The target is anti-sigma F factor from Bacillota.

Target sequence: MDYTYQGSICSDLGLVKNFVENILERLDKVIDDKDAIFEIKLIINELIINSIFHGNKYIESKKVQLGIELKNNKLVIYVKDEGTGIHYDFESYNPMELKCRGRGLVLVEGLSDELILDRNTVTAVKYLS

Starting binder: SEEREEIRERIKILREALKEVWELLQSSEDEEVSEVLYEIMVIIVRELKKAKREERRARRKNQ

All structures and binding effects described here are computed predictions; none has been measured.

The first step applies L48->H + K52->Y to helix 2 of the starting binder, which serves as the parent sequence until a variant improves on it. L48 grazes target E39, while K52 forms a salt bridge with it and sits near the like-charged target K126. The pair leaves the binder's predicted hold much looser and is discarded. H48 hydrogen-bonds to target E39 and Y52 to the backbone of target Y127, perhaps a poor trade for the salt bridge.

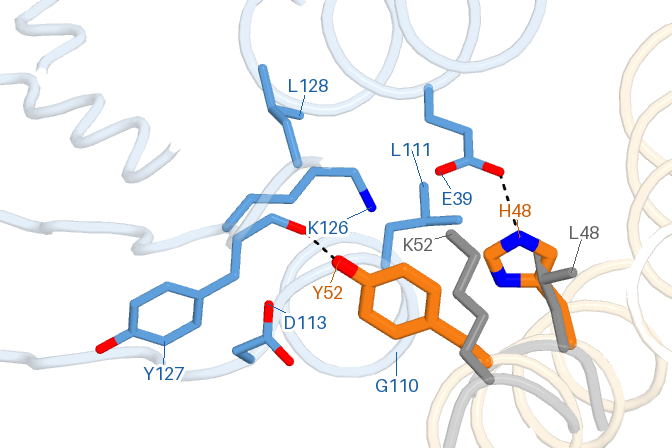
L48->H + K52->Y near target E39, K126 and Y127, with old side chains gray, new ones orange and target residues blue. Dashes in these pictures mark polar contacts in a single prediction; the discussion ignores those that don't recur across predictions.

Next comes W22->R + Y38->W. W22, in helix 1, rests on target F38 and L42. Y38, in helix 2, lies against target R103 and L107 and hydrogen-bonds to the backbone of R103 and G104. The variant shows no predicted gain or loss, so the parent sequence stands. R22 keeps the same neighbors, plausibly through its long aliphatic stem, while W38 retains only the packing on target R103.

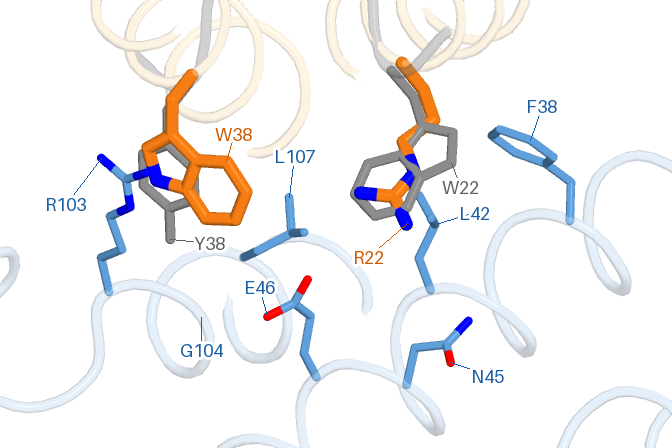
W22->R + Y38->W with target F38, L42, R103 and L107.

K19->R + Y38->F changes the same tyrosine and a helix 1 lysine that leans on target F38. Calculations indicate that the pair favors complex formation, and it becomes the parent sequence. R19 keeps its packing and adds a salt bridge to target D35. Binder F38 gives up the hydrogen bonds but still covers target R103 and L107. The added charge pair may help, though this step cannot separate the two mutations.

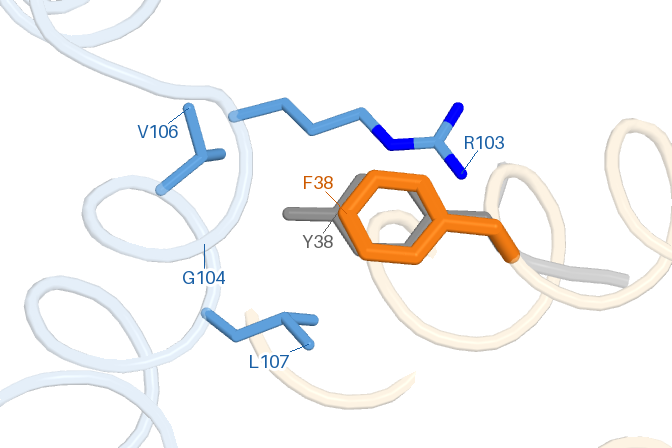
Y38->F beside target R103, G104 and L107.

L18->Y replaces a helix 1 leucine nestled against target F38 and L42. Once it is in the sequence, predicted affinity is far lower, and the leucine stays. Y18 touches target F38, E39 and L111 and hydrogen-bonds to E39, but it leaves L42, and binder R15 loses its salt bridge to target D33. The site seems to suit a compact nonpolar side chain.

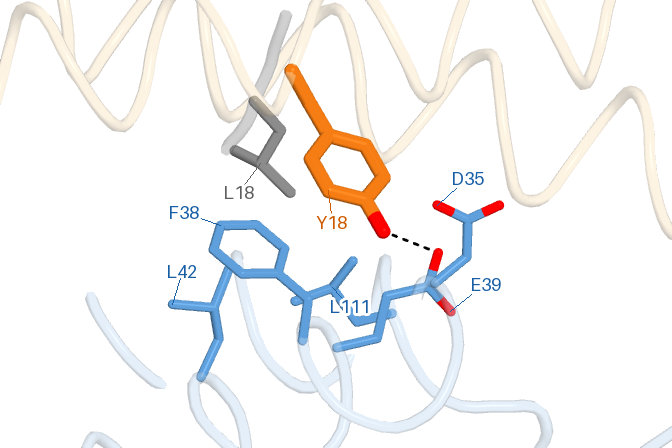
L18->Y among target F38, E39, L42 and L111.

F38->L + K49->L alters helix 2. Binder F38 covers target R103 and L107. K49 pairs with target E109, packs against G110 and hydrogen-bonds to the backbone of E109 and S112. The combination is a large predicted loss for binding and is set aside. L38 reaches only target R103, L49 merely brushes target G110, and the bridge from binder K52 to target E39 disappears. Leucine cannot supply lysine's polar bonds, which probably contributes.

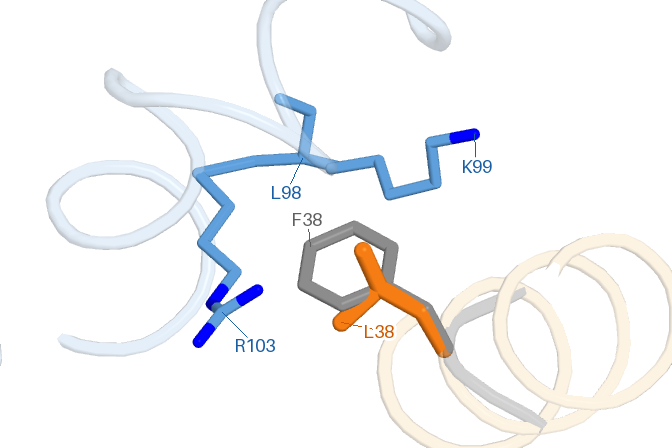
F38->L near target K99 and R103, with the old binder laid onto the new pose.

F38->Y + L48->R restores the tyrosine over target R103 and L107 and replaces a leucine that skims target E39 and L111. The substitutions sharply reduce modelled affinity and are not kept. Y38 regains its backbone hydrogen bonds and adds one to target E46. R48 pairs with target E39 but lies near the positive target K126. Binder K52 loses its bridge to that glutamate, and binder R15 switches from target D33 to D35. Crowding of positive charge around position 48 is one possible cause.

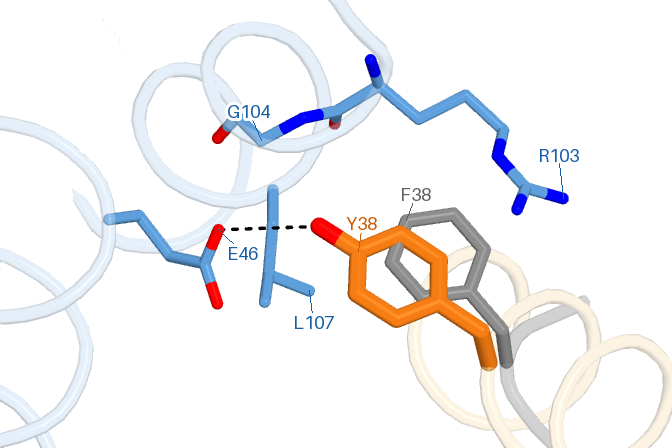
F38->Y with target E46, R103, G104 and L107.

R19->L + W22->F targets helix 1, where R19 pairs with target D35 and rests on F38, and W22 spans target F38, K41 and L42. The predicted grip is much looser than that of the parent sequence, which stays in place. Both new residues still touch target F38, and F22 keeps L42, but the salt bridge and the K41 contact are gone. Either loss could matter.

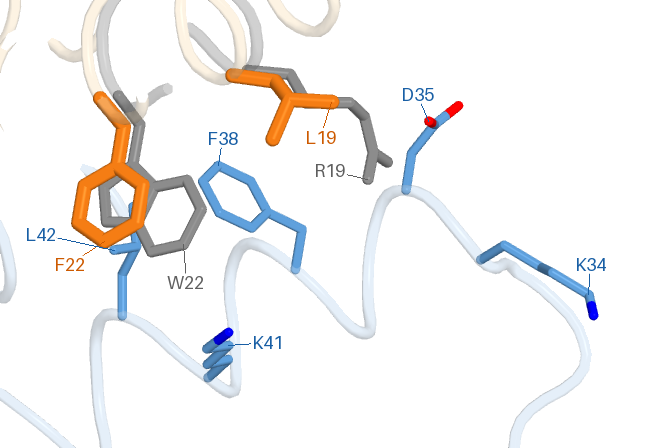
R19->L + W22->F facing target D35, F38, K41 and L42.

R19->L + K49->N changes the partner of target D35 together with the lysine that engages target E109, G110 and S112. This variant is a drop, predicted to bind far worse. L19 keeps only its packing on target F38, and N49 only hydrogen-bonds to the backbone of target G110. Binder R15 also loses target D33, and binder V45 loses target L107. Removing positive charges from both helices likely suits this acidic surface poorly.

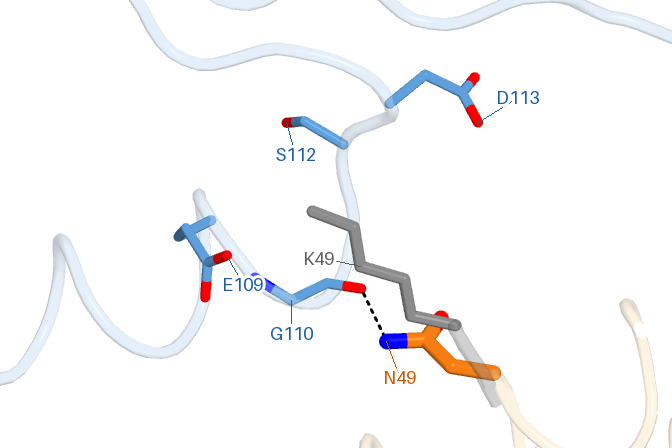
K49->N beside target E109, G110 and S112.

F38->L + M41->I changes two helix 2 residues that both lie on target L107. Calculations indicate that it disfavors complex formation, and it is not carried forward. I41 keeps that contact, and binder E39 gains a hydrogen bond to target Y93, but L38 again touches only target R103. Leucine may cover this patch less well than a ring, although the isoleucine could share responsibility.

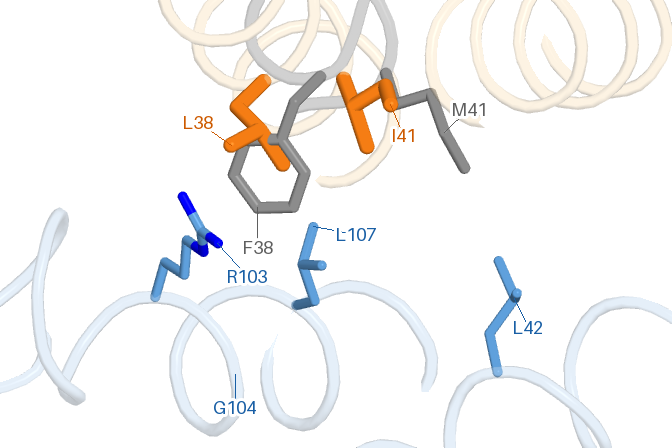
F38->L + M41->I near target R103 and L107.

V45->A shortens a helix 2 residue that sits against target L107, G110 and L111. With it in the sequence, predicted affinity is higher, and this variant becomes the parent sequence. A45 keeps target G110 and L111, and binder R46 gains a salt bridge to target E109. Since glycine has no side chain, a small residue opposite it may let the helices settle closer.

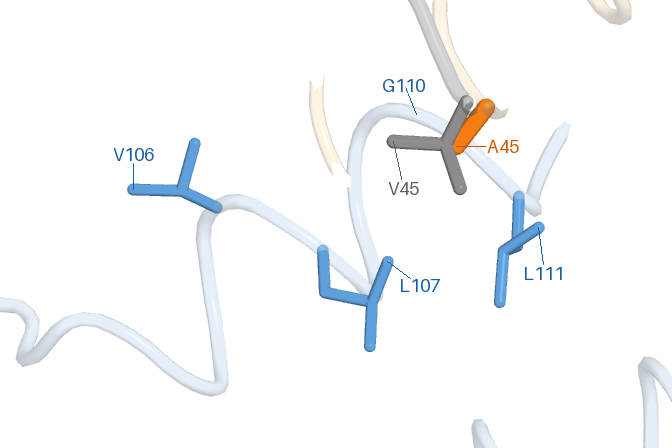
V45->A opposite target L107, G110 and L111.

L18->E puts an acid in place of the leucine on target F38 and L42. It is a computed loss for binding, so the parent sequence is retained. E18 keeps target F38 but leaves L42 and lies against the like-charged target E39. Elsewhere in the binder, R15 trades target D33 for D35, M41 loses target L107, and R53 gains a hydrogen bond to the backbone of target D113. As with tyrosine, lost nonpolar packing is a likely cause, here compounded by repulsion.

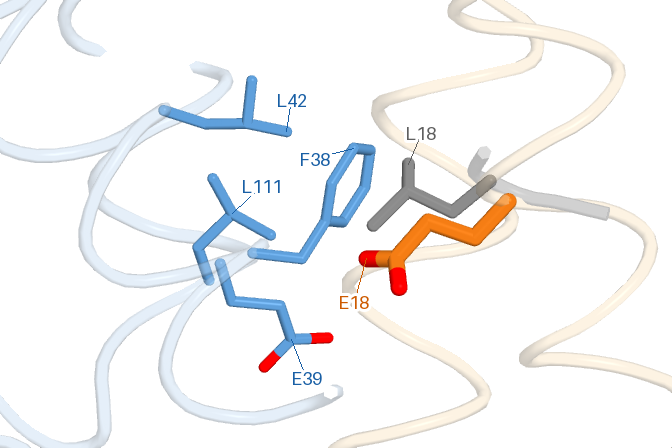
L18->E among target F38, E39 and L42.

R15->Q replaces a helix 1 arginine that bridges to target D33 and E39 and packs against D35. The substitution is about neutral for predicted affinity and is not adopted. Q15 keeps only the packing. These salt bridges appear dispensable, so the loss of the D33 bridge probably does not explain the earlier setbacks.

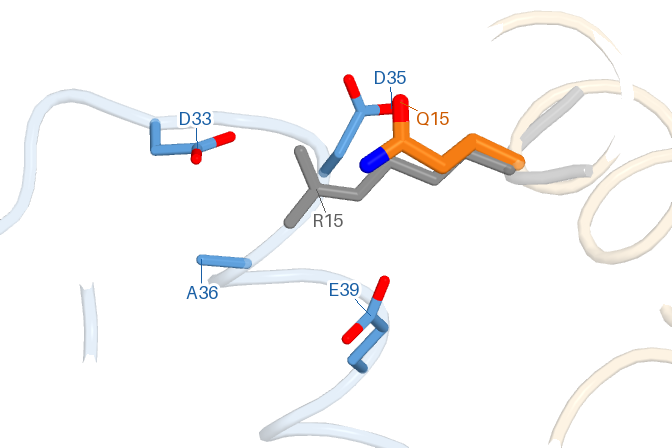
R15->Q near target D33, D35 and E39.

E31->S changes a helix 2 residue with no lasting target contact. It leaves the modelled hold about as it was, and the parent sequence stands. The serine also stays clear of the target, which fits the result.

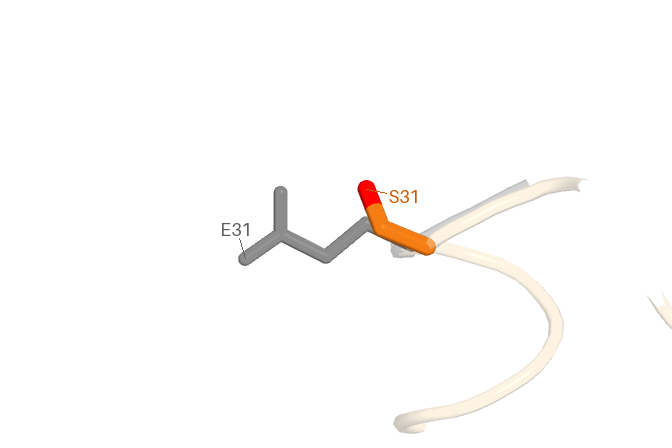
E31->S, with no target residue close enough to be drawn.

E35->D + E39->D shortens two helix 2 glutamates that only graze target R103. The variant brings no predicted gain or loss and is passed over. Both aspartates form salt bridges with that arginine, and the backbone of binder D35 hydrogen-bonds to it. The cost of shedding water from these charges may offset the pairing.

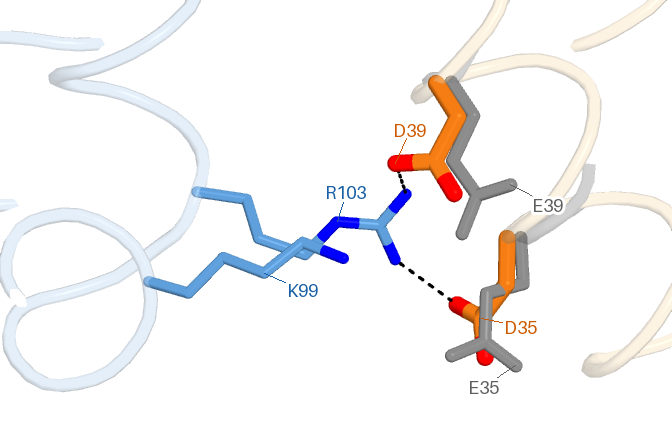
E35->D + E39->D near target K99 and R103.

A17->M enlarges a helix 1 residue that has no regular contact with the target. Calculations indicate that it is roughly neutral toward complex formation, and the alanine stays. The methionine finds no steady partner either.

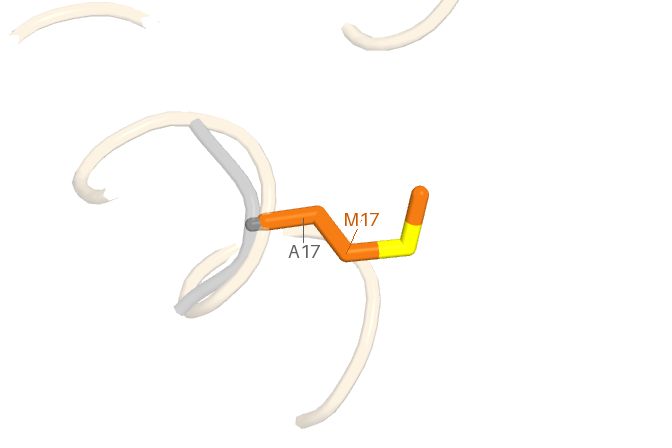
A17->M, with no target residue near enough to show.

E39->D alone revisits one of the binder glutamates at the edge of target R103. With it in place, expected affinity is essentially unchanged, as is the parent sequence. Binder D39 pairs with the arginine and the backbone of binder E35 hydrogen-bonds to it, again with no evident benefit.

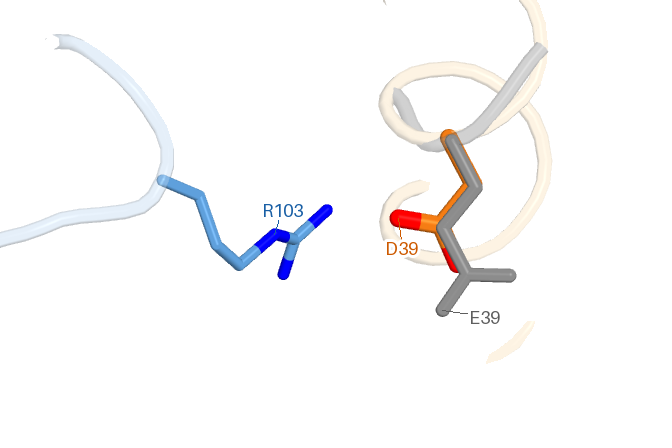
E39->D beside target R103.

R19->N replaces the arginine that pairs with target D35 and leans on target F38. It is a large predicted loss for binding and is rejected. N19 still touches the ring but makes no salt bridge. As a lone mutation, it shows that position 19 matters, probably through both charge and reach.

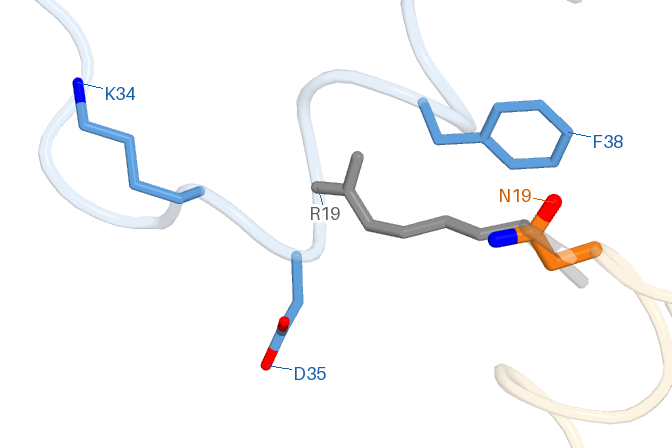
R19->N facing target D35 and F38.

R19->M gives that same partner of target D35 and F38 a long, uncharged side chain. The substitution reduces predicted affinity, though less than asparagine does, and the arginine stays. M19 keeps the packing without the salt bridge. Its length may preserve more of the nonpolar contact, but apparently cannot make up for the charge.

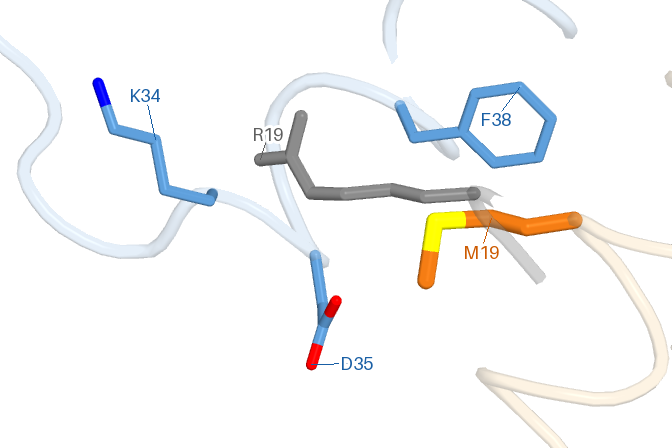
R19->M facing target D35 and F38.

The best design overall carries K19->R + Y38->F + V45->A. It is predicted to bind far better than the starting binder, with a confidently modelled interface.

Final binder: SEEREEIRERIKILREALREVWELLQSSEDEEVSEVLFEIMVIIARELKKAKREERRARRKNQ

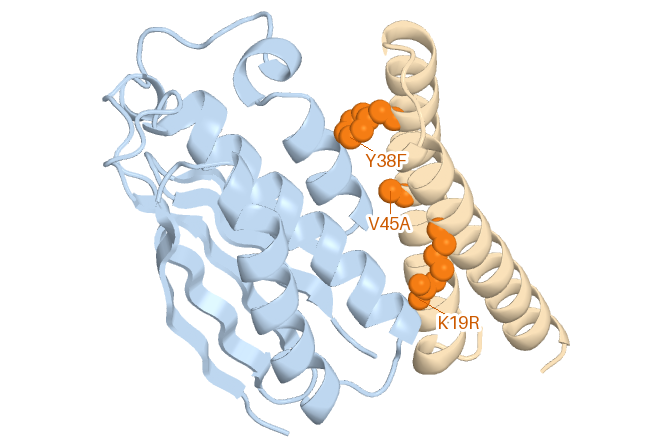
The final complex, with the target pale blue, the binder pale orange and the side chains that differ from the start as orange spheres.

On helix 1, the predictions favor a compact nonpolar leucine at position 18 against target F38 and L42, and an arginine at 19 that reaches target D35. W22 lies on the same nonpolar patch, although arginine is tolerated there in one paired change. On helix 2, they favor a small alanine at 45 opposite target G110 and L111, and apparently an aromatic ring at 38 over target R103, with binder M41 and V42 resting on target L107. Binder R46, K49, K52 and R56 supply positive partners for target E109, E39 and D113, though none is tested alone.

The predictions argue against tyrosine or glutamate at binder position 18 and uncharged residues at 19. Less certainly, since these come only in pairs, they disfavor leucine at 38, histidine or arginine at 48, and loss of the lysines at 49 and 52. Extra acidic partners for target R103 bring no computed gain, and binder positions 15, 17 and 31 tolerate the changes tried.